Mutations in a minibinder designed against a Halomonas diamine N-acetyltransferase

The starting design is a helical minibinder of 88 residues that rests its first, second and fourth helices against its target, a diamine N-acetyltransferase from Halomonas.

Target sequence: MKISLEPITKHNWDQVARLKVSDEQRQFVADNAYSIAESLFSEHSVARAICVGGEPVGFIMYESLAYAGKPREFNIYRLMVGRDFQHCGIGRKGMRLTLDALLEQEGARRITVCYVPGNDVASDFYKSLGFREVGVSNAEMVAEIVAETTTDASSSDLHC

Starting design: MSDFFFFYLFGSRRRRRGMSDEEQFERIYEFFLELIKKAGASEPEARELFRAFEEILEEFDSMDDAINGLHMAQISFYFKRLDKKERR

Backbone model:
């Protein structure tokens, strides 16, 4: 299964916008049309299609916090996989690709996610990706990945 | 075997919390206007496009579907104007 993150373009936006979750999930997931429109307006957000074999099957969106004086901090705040493509590990792989790009190419030092407190499924999912819960903010659990700073990563002195 | 339903833990709830339907619609109109102007529409053109959308608004089954339709129209308009700017 070949999974890629692709920009939203004139060729794929309609297919991405039409991806749907189940009726039970709709109250917890922003419509992709709204998210795509927001990304066209916002200078701080990045929207990506999660593709299998080049075909859009999911969506992920994140923002840089540079506007708040935190140019190395990012928040991933939208993630969905279309109902017909769920249960195949696509969301996890899309998150992994996003985390790798942020940490390796964008110089991220902190990446956050938010979810409903007490949601064990979300908690387990994000912990398995390396997120650590750090507290509740605005009625949501906040979890983070903090990258190692610079220099001593190459010295091989371990303190753990 | 993996159940990754985490995608529904983020979403539109913030967008709707604490707002009447009128307030939500007004914010969406403002968002529509800004996006269409960013795509190169004049103010009168943007108002005409929104008015045309309003005329079919009752054909949607719910307010959520109508709002989704509006956003679909916004994106379509944006890419059509972008395509014209990139003409051969």
């Amino acid at each position: 299964m070949k999974i890629s993150l692709e920009p939203i373009t004139k060729h794929n936006w309609d297919q991405v916008a039409r991806l749907k979750v189940s009726d039970e999930q709709r109250q917890f997931v922003a419509d992709n049309a709204y998210s795509i429109a927001e990304s066209l307006f916002s200078e701080h957000s990045v929207a990506r299609a999660i593709c299998v074999g080049g075909e859009p099957v999911g969506f992920i969106m994140y923002e840089s916090l540079a506007y708040a004086g935190k140019p190395r901090e990012f928040n991933i705040y939208r993630l969905m996989v279309g109902r017909d493509f769920q249960h195949c590990g696509i969301g996890r792989k899309g998150m992994r690709l996003t985390l790798d790009a942020l940490l390796e190419q964008e110089g991220a030092r902190r990446i956050t996610v938010c979810y409903v407190p007490g949601n064990d499924v979300a908690s387990d999912f994000y912990k398995s990706l390396g997120f650590r819960e750090v507290g509740v903010s605005n009625a949501e659990m906040v979890a983070e990945i903090v990258a190692e700073t610079t220099t001593d990563a190459s010295s091989s002195d371990l303190h753990c | 075997m993996s159940d990754f339903f985490f995608f529904y833990l983020f979403g539109s709830r913030r967008r709707r919390r604490g707002m009447s339907d009128e307030e939500q619609f007004e914010r969406i109109y403002e968002f529509f206007l800004e996006l269409i102007k960013k795509a190169g529409a004049s103010e009168p053109e943007a108002r005409e496009l929104f008015r045309a959308f309003e005329e079919i608004l009752e054909e949607f089954d719910s307010m959520d579907d109508a709002i989704n339709g509006l956003h679909m129209a916004q994106i379509s308009f944006y890419f059509k104007r972008l395509d014209k700017k990139e003409r051969r």

On binder helix 4, His71 lies against target Ala33 and Tyr34, while Met72, Ile75, Ser76 and Phe79 gather around target Trp13. Binder Tyr78 meets target Leu40, and binder Asp83 forms a salt bridge with target Lys10. Helix 2 brings Phe31, Glu34 and Lys38 to target Phe41, and helix 1 presents a run of aromatic side chains. All structures and outcomes here come from computation, not measurement. Each design is made from, and compared with, the best one so far, called the template.

With F6Y and Y8H in helix 1, the design ranks about the same as the template, and neither mutation is kept. Binder Phe6 lies against target Val121 and Phe125, whereas Tyr6 finds no lasting partner. Position 8 trades target Gln25 and Phe28 for Tyr126 as the binder shifts. The original aromatic contacts appear replaceable.

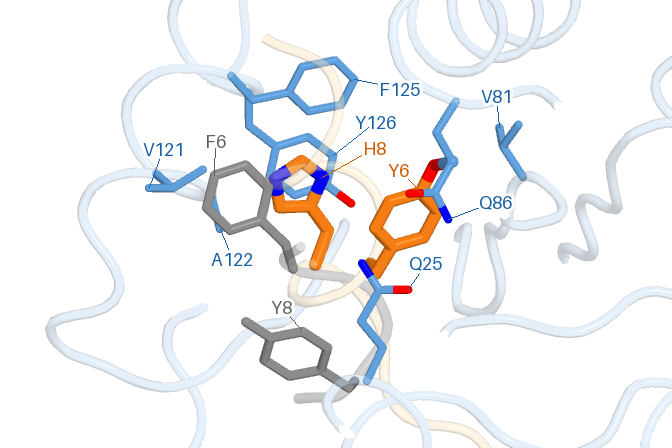
Y8H and F6Y near target Gln25, Val121, Phe125 and Tyr126, with the old binder laid onto the new pose, old side chains gray, new ones orange and target residues blue. In every panel, a dashed line is a polar contact in that particular model; the description keeps to bonds found in a majority of the models.

F7W leaves the ranking essentially unchanged and is set aside. Binder Phe7 rests on target Leu79, while the larger tryptophan only grazes target Gln25 and Val29 in an altered pose. Its extra ring surface seems to find little to bury.

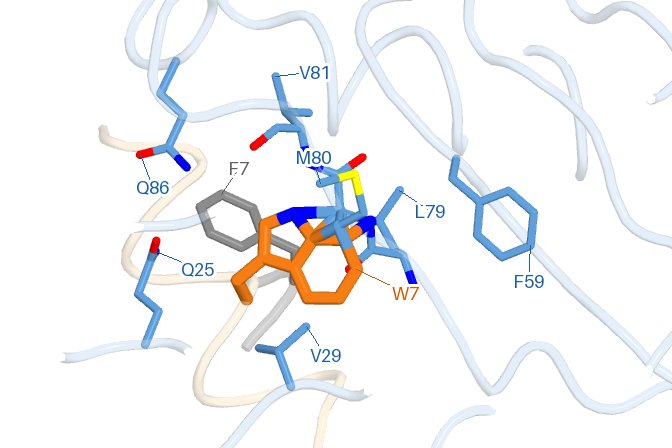
F7W with target Gln25, Val29 and Leu79.

A design carrying K38R and F79Y is about as likely to bind as the template, by the model, and is not adopted. On helix 2, binder Lys38 hydrogen-bonds to the backbone of target Phe41, and Arg38 leans against that residue instead. On helix 4, Tyr79 meets target Thr9, Lys10 and Trp13 just as Phe79 does. Both mutations preserve the basic chemistry, a positive charge and an aromatic ring, which may be why they are tolerated.

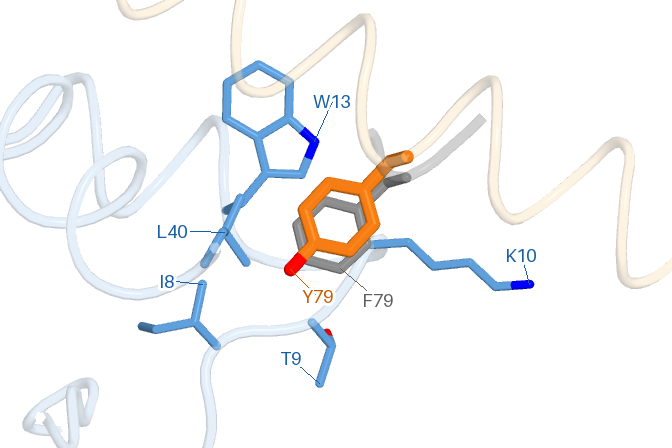
F79Y beside target Thr9, Lys10 and Trp13.

Combining F10Y with M72A gives a design that ranks worse, so the template stands. Binder Phe10 in helix 1 sits among target Tyr77, Val113, Cys114 and Tyr126, but Tyr10 lies against target Phe28. In helix 4, shortening Met72 to alanine retains target Trp13 and gives up Ala17, Arg18 and Ala33. The shifted pose also brings binder Asn68 against target Asp31. Losing the reach of methionine is a plausible cause, although the two mutations cannot be separated.

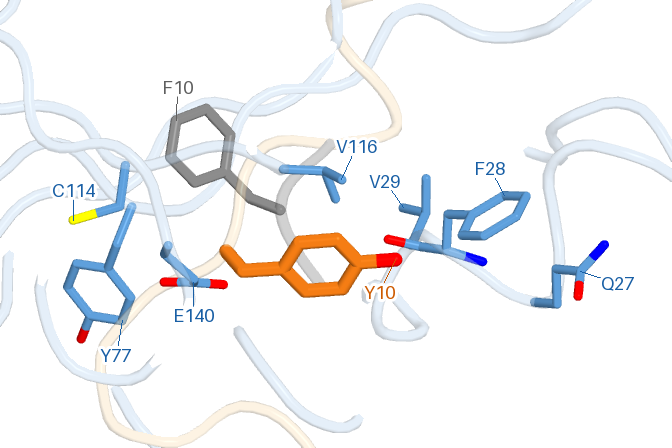
F10Y with target Phe28, Tyr77 and Cys114.

R14E makes no appreciable difference to the ranking and is dropped. The pose moves, but neither arginine nor glutamate at this helix 1 position holds a steady contact with the target, which probably explains why reversing the charge matters so little.

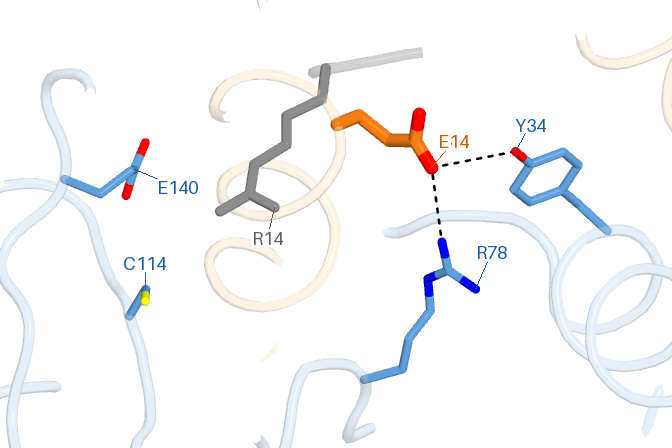
R14E with target Tyr34, Arg78, Cys114 and Glu140.

L9T and S12Y together are predicted neither to stabilize nor to destabilize the complex, and the template stays. Both sit in helix 1. Binder position 9 loses a faint contact with target Phe28, and position 12 goes from brushing target Ala30 to brushing Phe28 and Glu140. These contacts are marginal before and after.

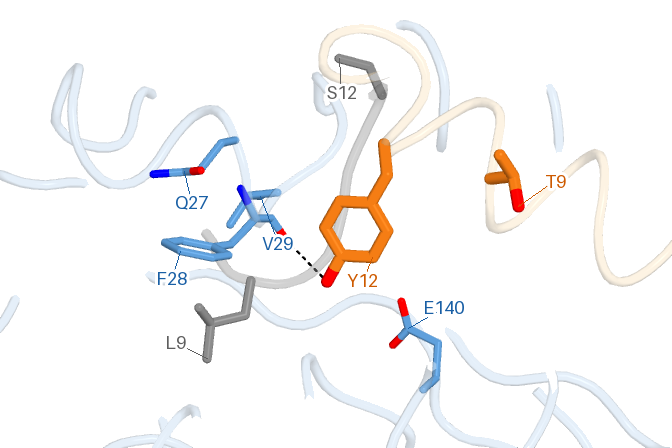
L9T and S12Y near target Phe28 and Glu140, with the old binder laid onto the new pose.

The design with F10M and E86D ranks level with the template and is not carried forward. Binder Met10 only skims target Arg78, giving up the contacts of Phe10 with target Tyr77, Val113, Cys114 and Tyr126. Binder loop position 86 has no stable partner with either acid. Phe10 thus seems less important than it looks, which hints that M72A is the costly half of the earlier pair, though tyrosine at position 10 could carry its own penalty.

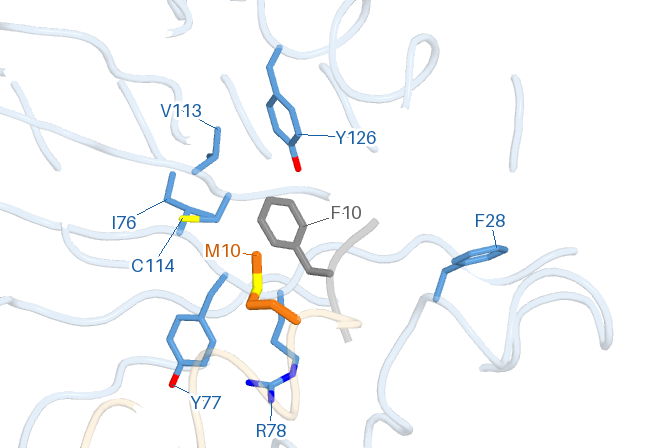
F10M with target Tyr77, Arg78, Val113, Cys114 and Tyr126.

L35F with N68H makes the design more likely to bind, by the model, and it becomes the template. In helix 2, binder Leu35 scarcely reaches target Leu40 and Phe41, whereas Phe35 settles against both and against Ala37. In helix 4, Asn68 has only glancing contacts with target Lys20, Asp31 and Ala33, while His68 lies against Asp31 and hydrogen-bonds to it. As the pose adjusts, binder Phe31 gains target Tyr34, and binder Asp64 forms a salt bridge with target Arg26. A broader ring on a hydrophobic patch and a hydrogen-bond donor beside an acid are both plausible contributors, but neither is isolated.

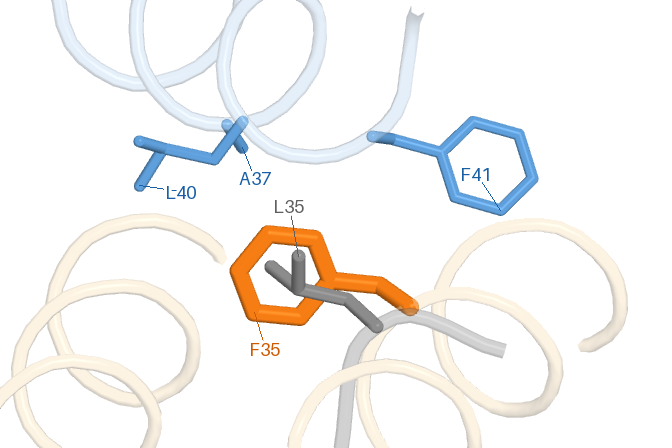
L35F with target Ala37, Leu40 and Phe41.

Introducing H71M and Y78V into helix 4 yields a design that ranks far worse, and both are discarded. Binder Met71 still meets target Ala33 and Tyr34, and Val78 keeps target Leu40 while adding Phe41. Binder Ile75 also gains target Leu40 in the shifted pose. These contacts do not explain so large a drop. Each mutation removes an aromatic ring with a polar group, and either loss could matter.

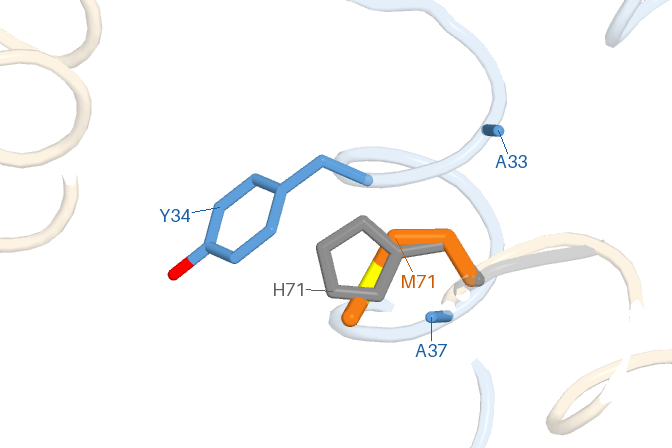
H71M beside target Ala33, Tyr34 and Ala37.

K38E and E86D are together predicted to destabilize the complex and are not kept. Binder position 38 stays against target Phe41, while position 86 loses a light contact with target Lys10. Since E86D is tolerated in an earlier design, as is arginine at position 38, suspicion falls on the charge reversal. Target Phe41 is flanked in sequence by Glu38 and Glu43, which may make an acid unwelcome, although no direct repulsion is seen.

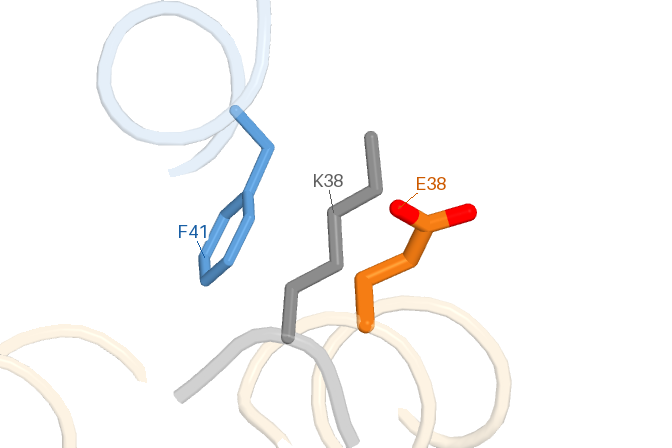
K38E next to target Phe41.

H71E alone leaves the design far less likely to bind, by the model, and the template is retained. Binder Glu71 keeps target Ala33 and Tyr34 and even hydrogen-bonds to the Tyr34 backbone, but it places a negative charge close to target Asp31. The pose shifts, binder His68 no longer nestles against Asp31, and the salt bridge from binder Asp64 to target Arg26 disappears. New contacts from binder Phe4 and Leu9 to target Phe125 and Val29, respectively, do not compensate. Repulsion probably unsettles the neighboring polar contacts, though charge cannot account for the earlier design with Met71.

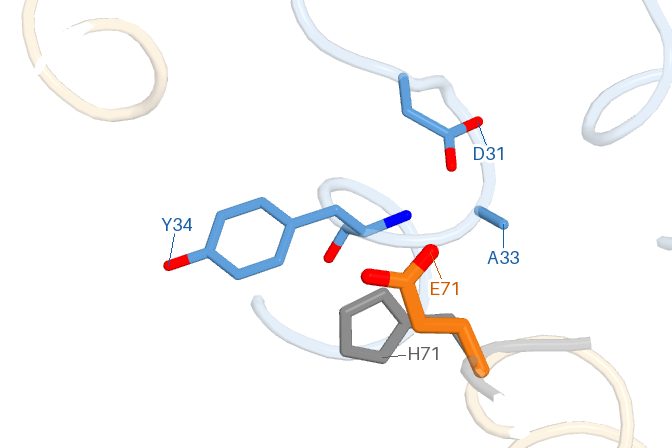
H71E with target Asp31, Ala33 and Tyr34.

With F6N and Y8E, the design ranks better and takes over as the template. In the preceding template, binder Phe6 has no persistent contact and Tyr8 only brushes target Tyr34. After the pose shifts, Asn6 lightly meets the target stretch from Gln86 to Gly89, and Glu8 grazes target Ala30, Arg78, Leu79 and Met80. Such faint contacts do not clearly explain the gain. Polar side chains may suit these loosely engaged positions better than large rings, and Glu8 may be drawn toward target Arg78.

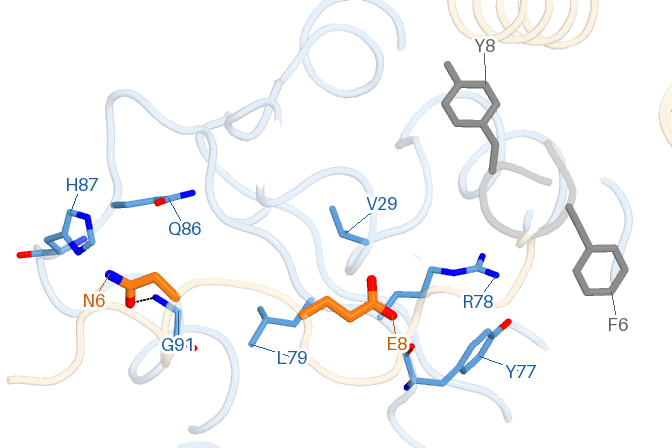
Y8E and F6N near target Arg78, Leu79, Gln86 and His87, with the old binder laid onto the new pose.

E34A is predicted to stabilize the complex and is carried into the template. This helix 2 position touches target Phe41 as either glutamate or alanine, with a shift in pose between them. The likely benefit is the removal of a charge from beside a hydrophobic ring in an acidic stretch of the target, in keeping with the K38E design. Alanine also favors a helical backbone.

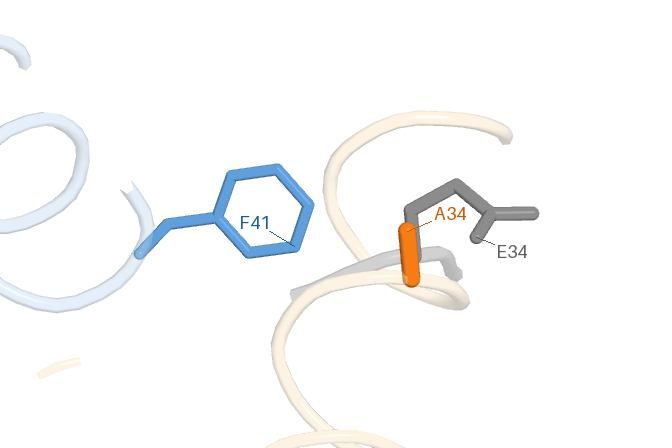
E34A next to target Phe41.

The ranking holds steady with R17S, which is not retained. This binder loop position makes no sustained contact with the target as arginine or as serine, so there is apparently little to gain or lose.

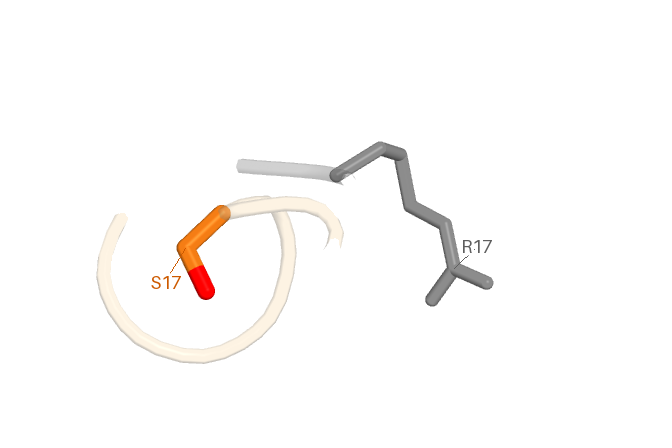
R17S, with no target residue close enough to be drawn.

Pairing F4D with M72K is predicted to destabilize the complex greatly, and the template is unchanged. In helix 1, binder position 4 goes from no steady contact to a slight one with target His87. Binder Lys72 keeps target Trp13 and forms a salt bridge with Asp14, but it loses the close fit of methionine against Ala17, Arg18 and Ala33 and brings its positive charge near Arg18. Position 72 is the likelier cause, given that the design with Ala72 also suffers, but neither design changes it alone.

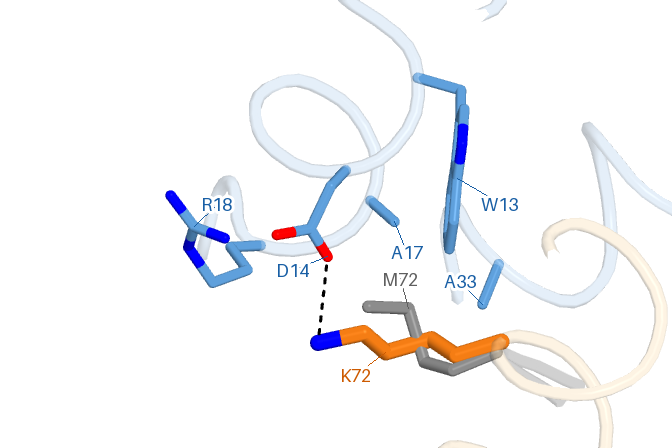
M72K among target Trp13, Asp14, Ala17, Arg18 and Ala33.

A design with D64E and S76L, both in helix 4, ranks on a par with the template and does not replace it. Binder Glu64 preserves the salt bridge to target Arg26, and Leu76 meets target Trp13 as serine does. Elsewhere, binder Phe10 loses its contact with target Tyr77. Both mutated positions seem able to accept a longer side chain while keeping their partners.

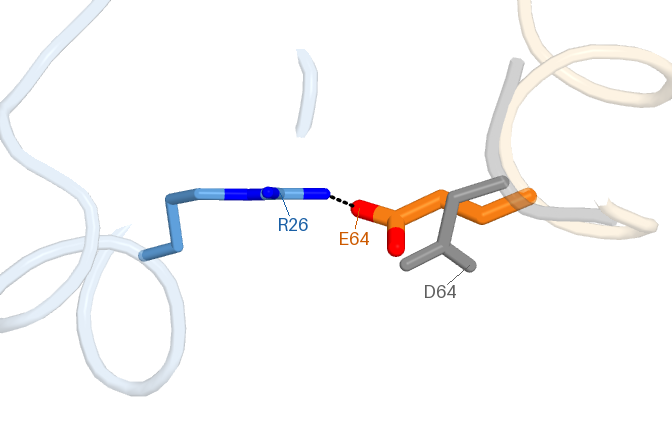
D64E with target Arg26.

The best design overall carries F6N, Y8E, E34A, L35F and N68H. It ranks far better than the starting design, and its interface is predicted with confidence.

Final design: MSDFFNFELFGSRRRRRGMSDEEQFERIYEFFLAFIKKAGASEPEARELFRAFEEILEEFDSMDDAIHGLHMAQISFYFKRLDKKERR

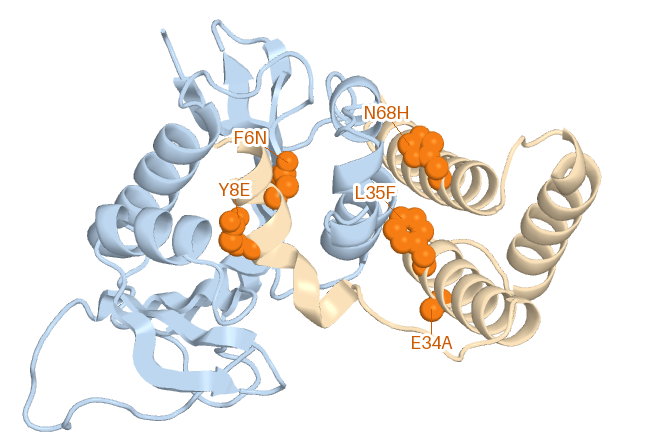
The whole final complex, with the target pale blue, the binder pale orange and the side chains that differ from the start shown as orange spheres.

The predictions favor a binder whose helices 2 and 4 cover the hydrophobic surface formed by target Trp13, Ala33, Tyr34, Ala37, Leu40 and Phe41. On helix 2, this means aromatic rings at positions 31 and 35, a small uncharged residue at 34, and lysine or arginine at 38. On helix 4, it means histidine at 71, a long nonpolar side chain at 72, isoleucine at 75 and aromatic rings at 78 and 79. Polar partners complete the interface: a hydrogen-bonding histidine at 68 for target Asp31, and acids at 64 and 83 for target Arg26 and Lys10. The roles of binder positions 31, 75 and 83 rest on modelled contacts alone, and several others on paired mutations.

Helix 1 is more forgiving, and the predictions favor asparagine and glutamate together at binder positions 6 and 8. They argue most directly against an acid at 71, near target Asp31. On the evidence of paired mutations, they also disfavor an acid at 38, a short or positively charged side chain at 72, and the joint loss of the rings at 71 and 78.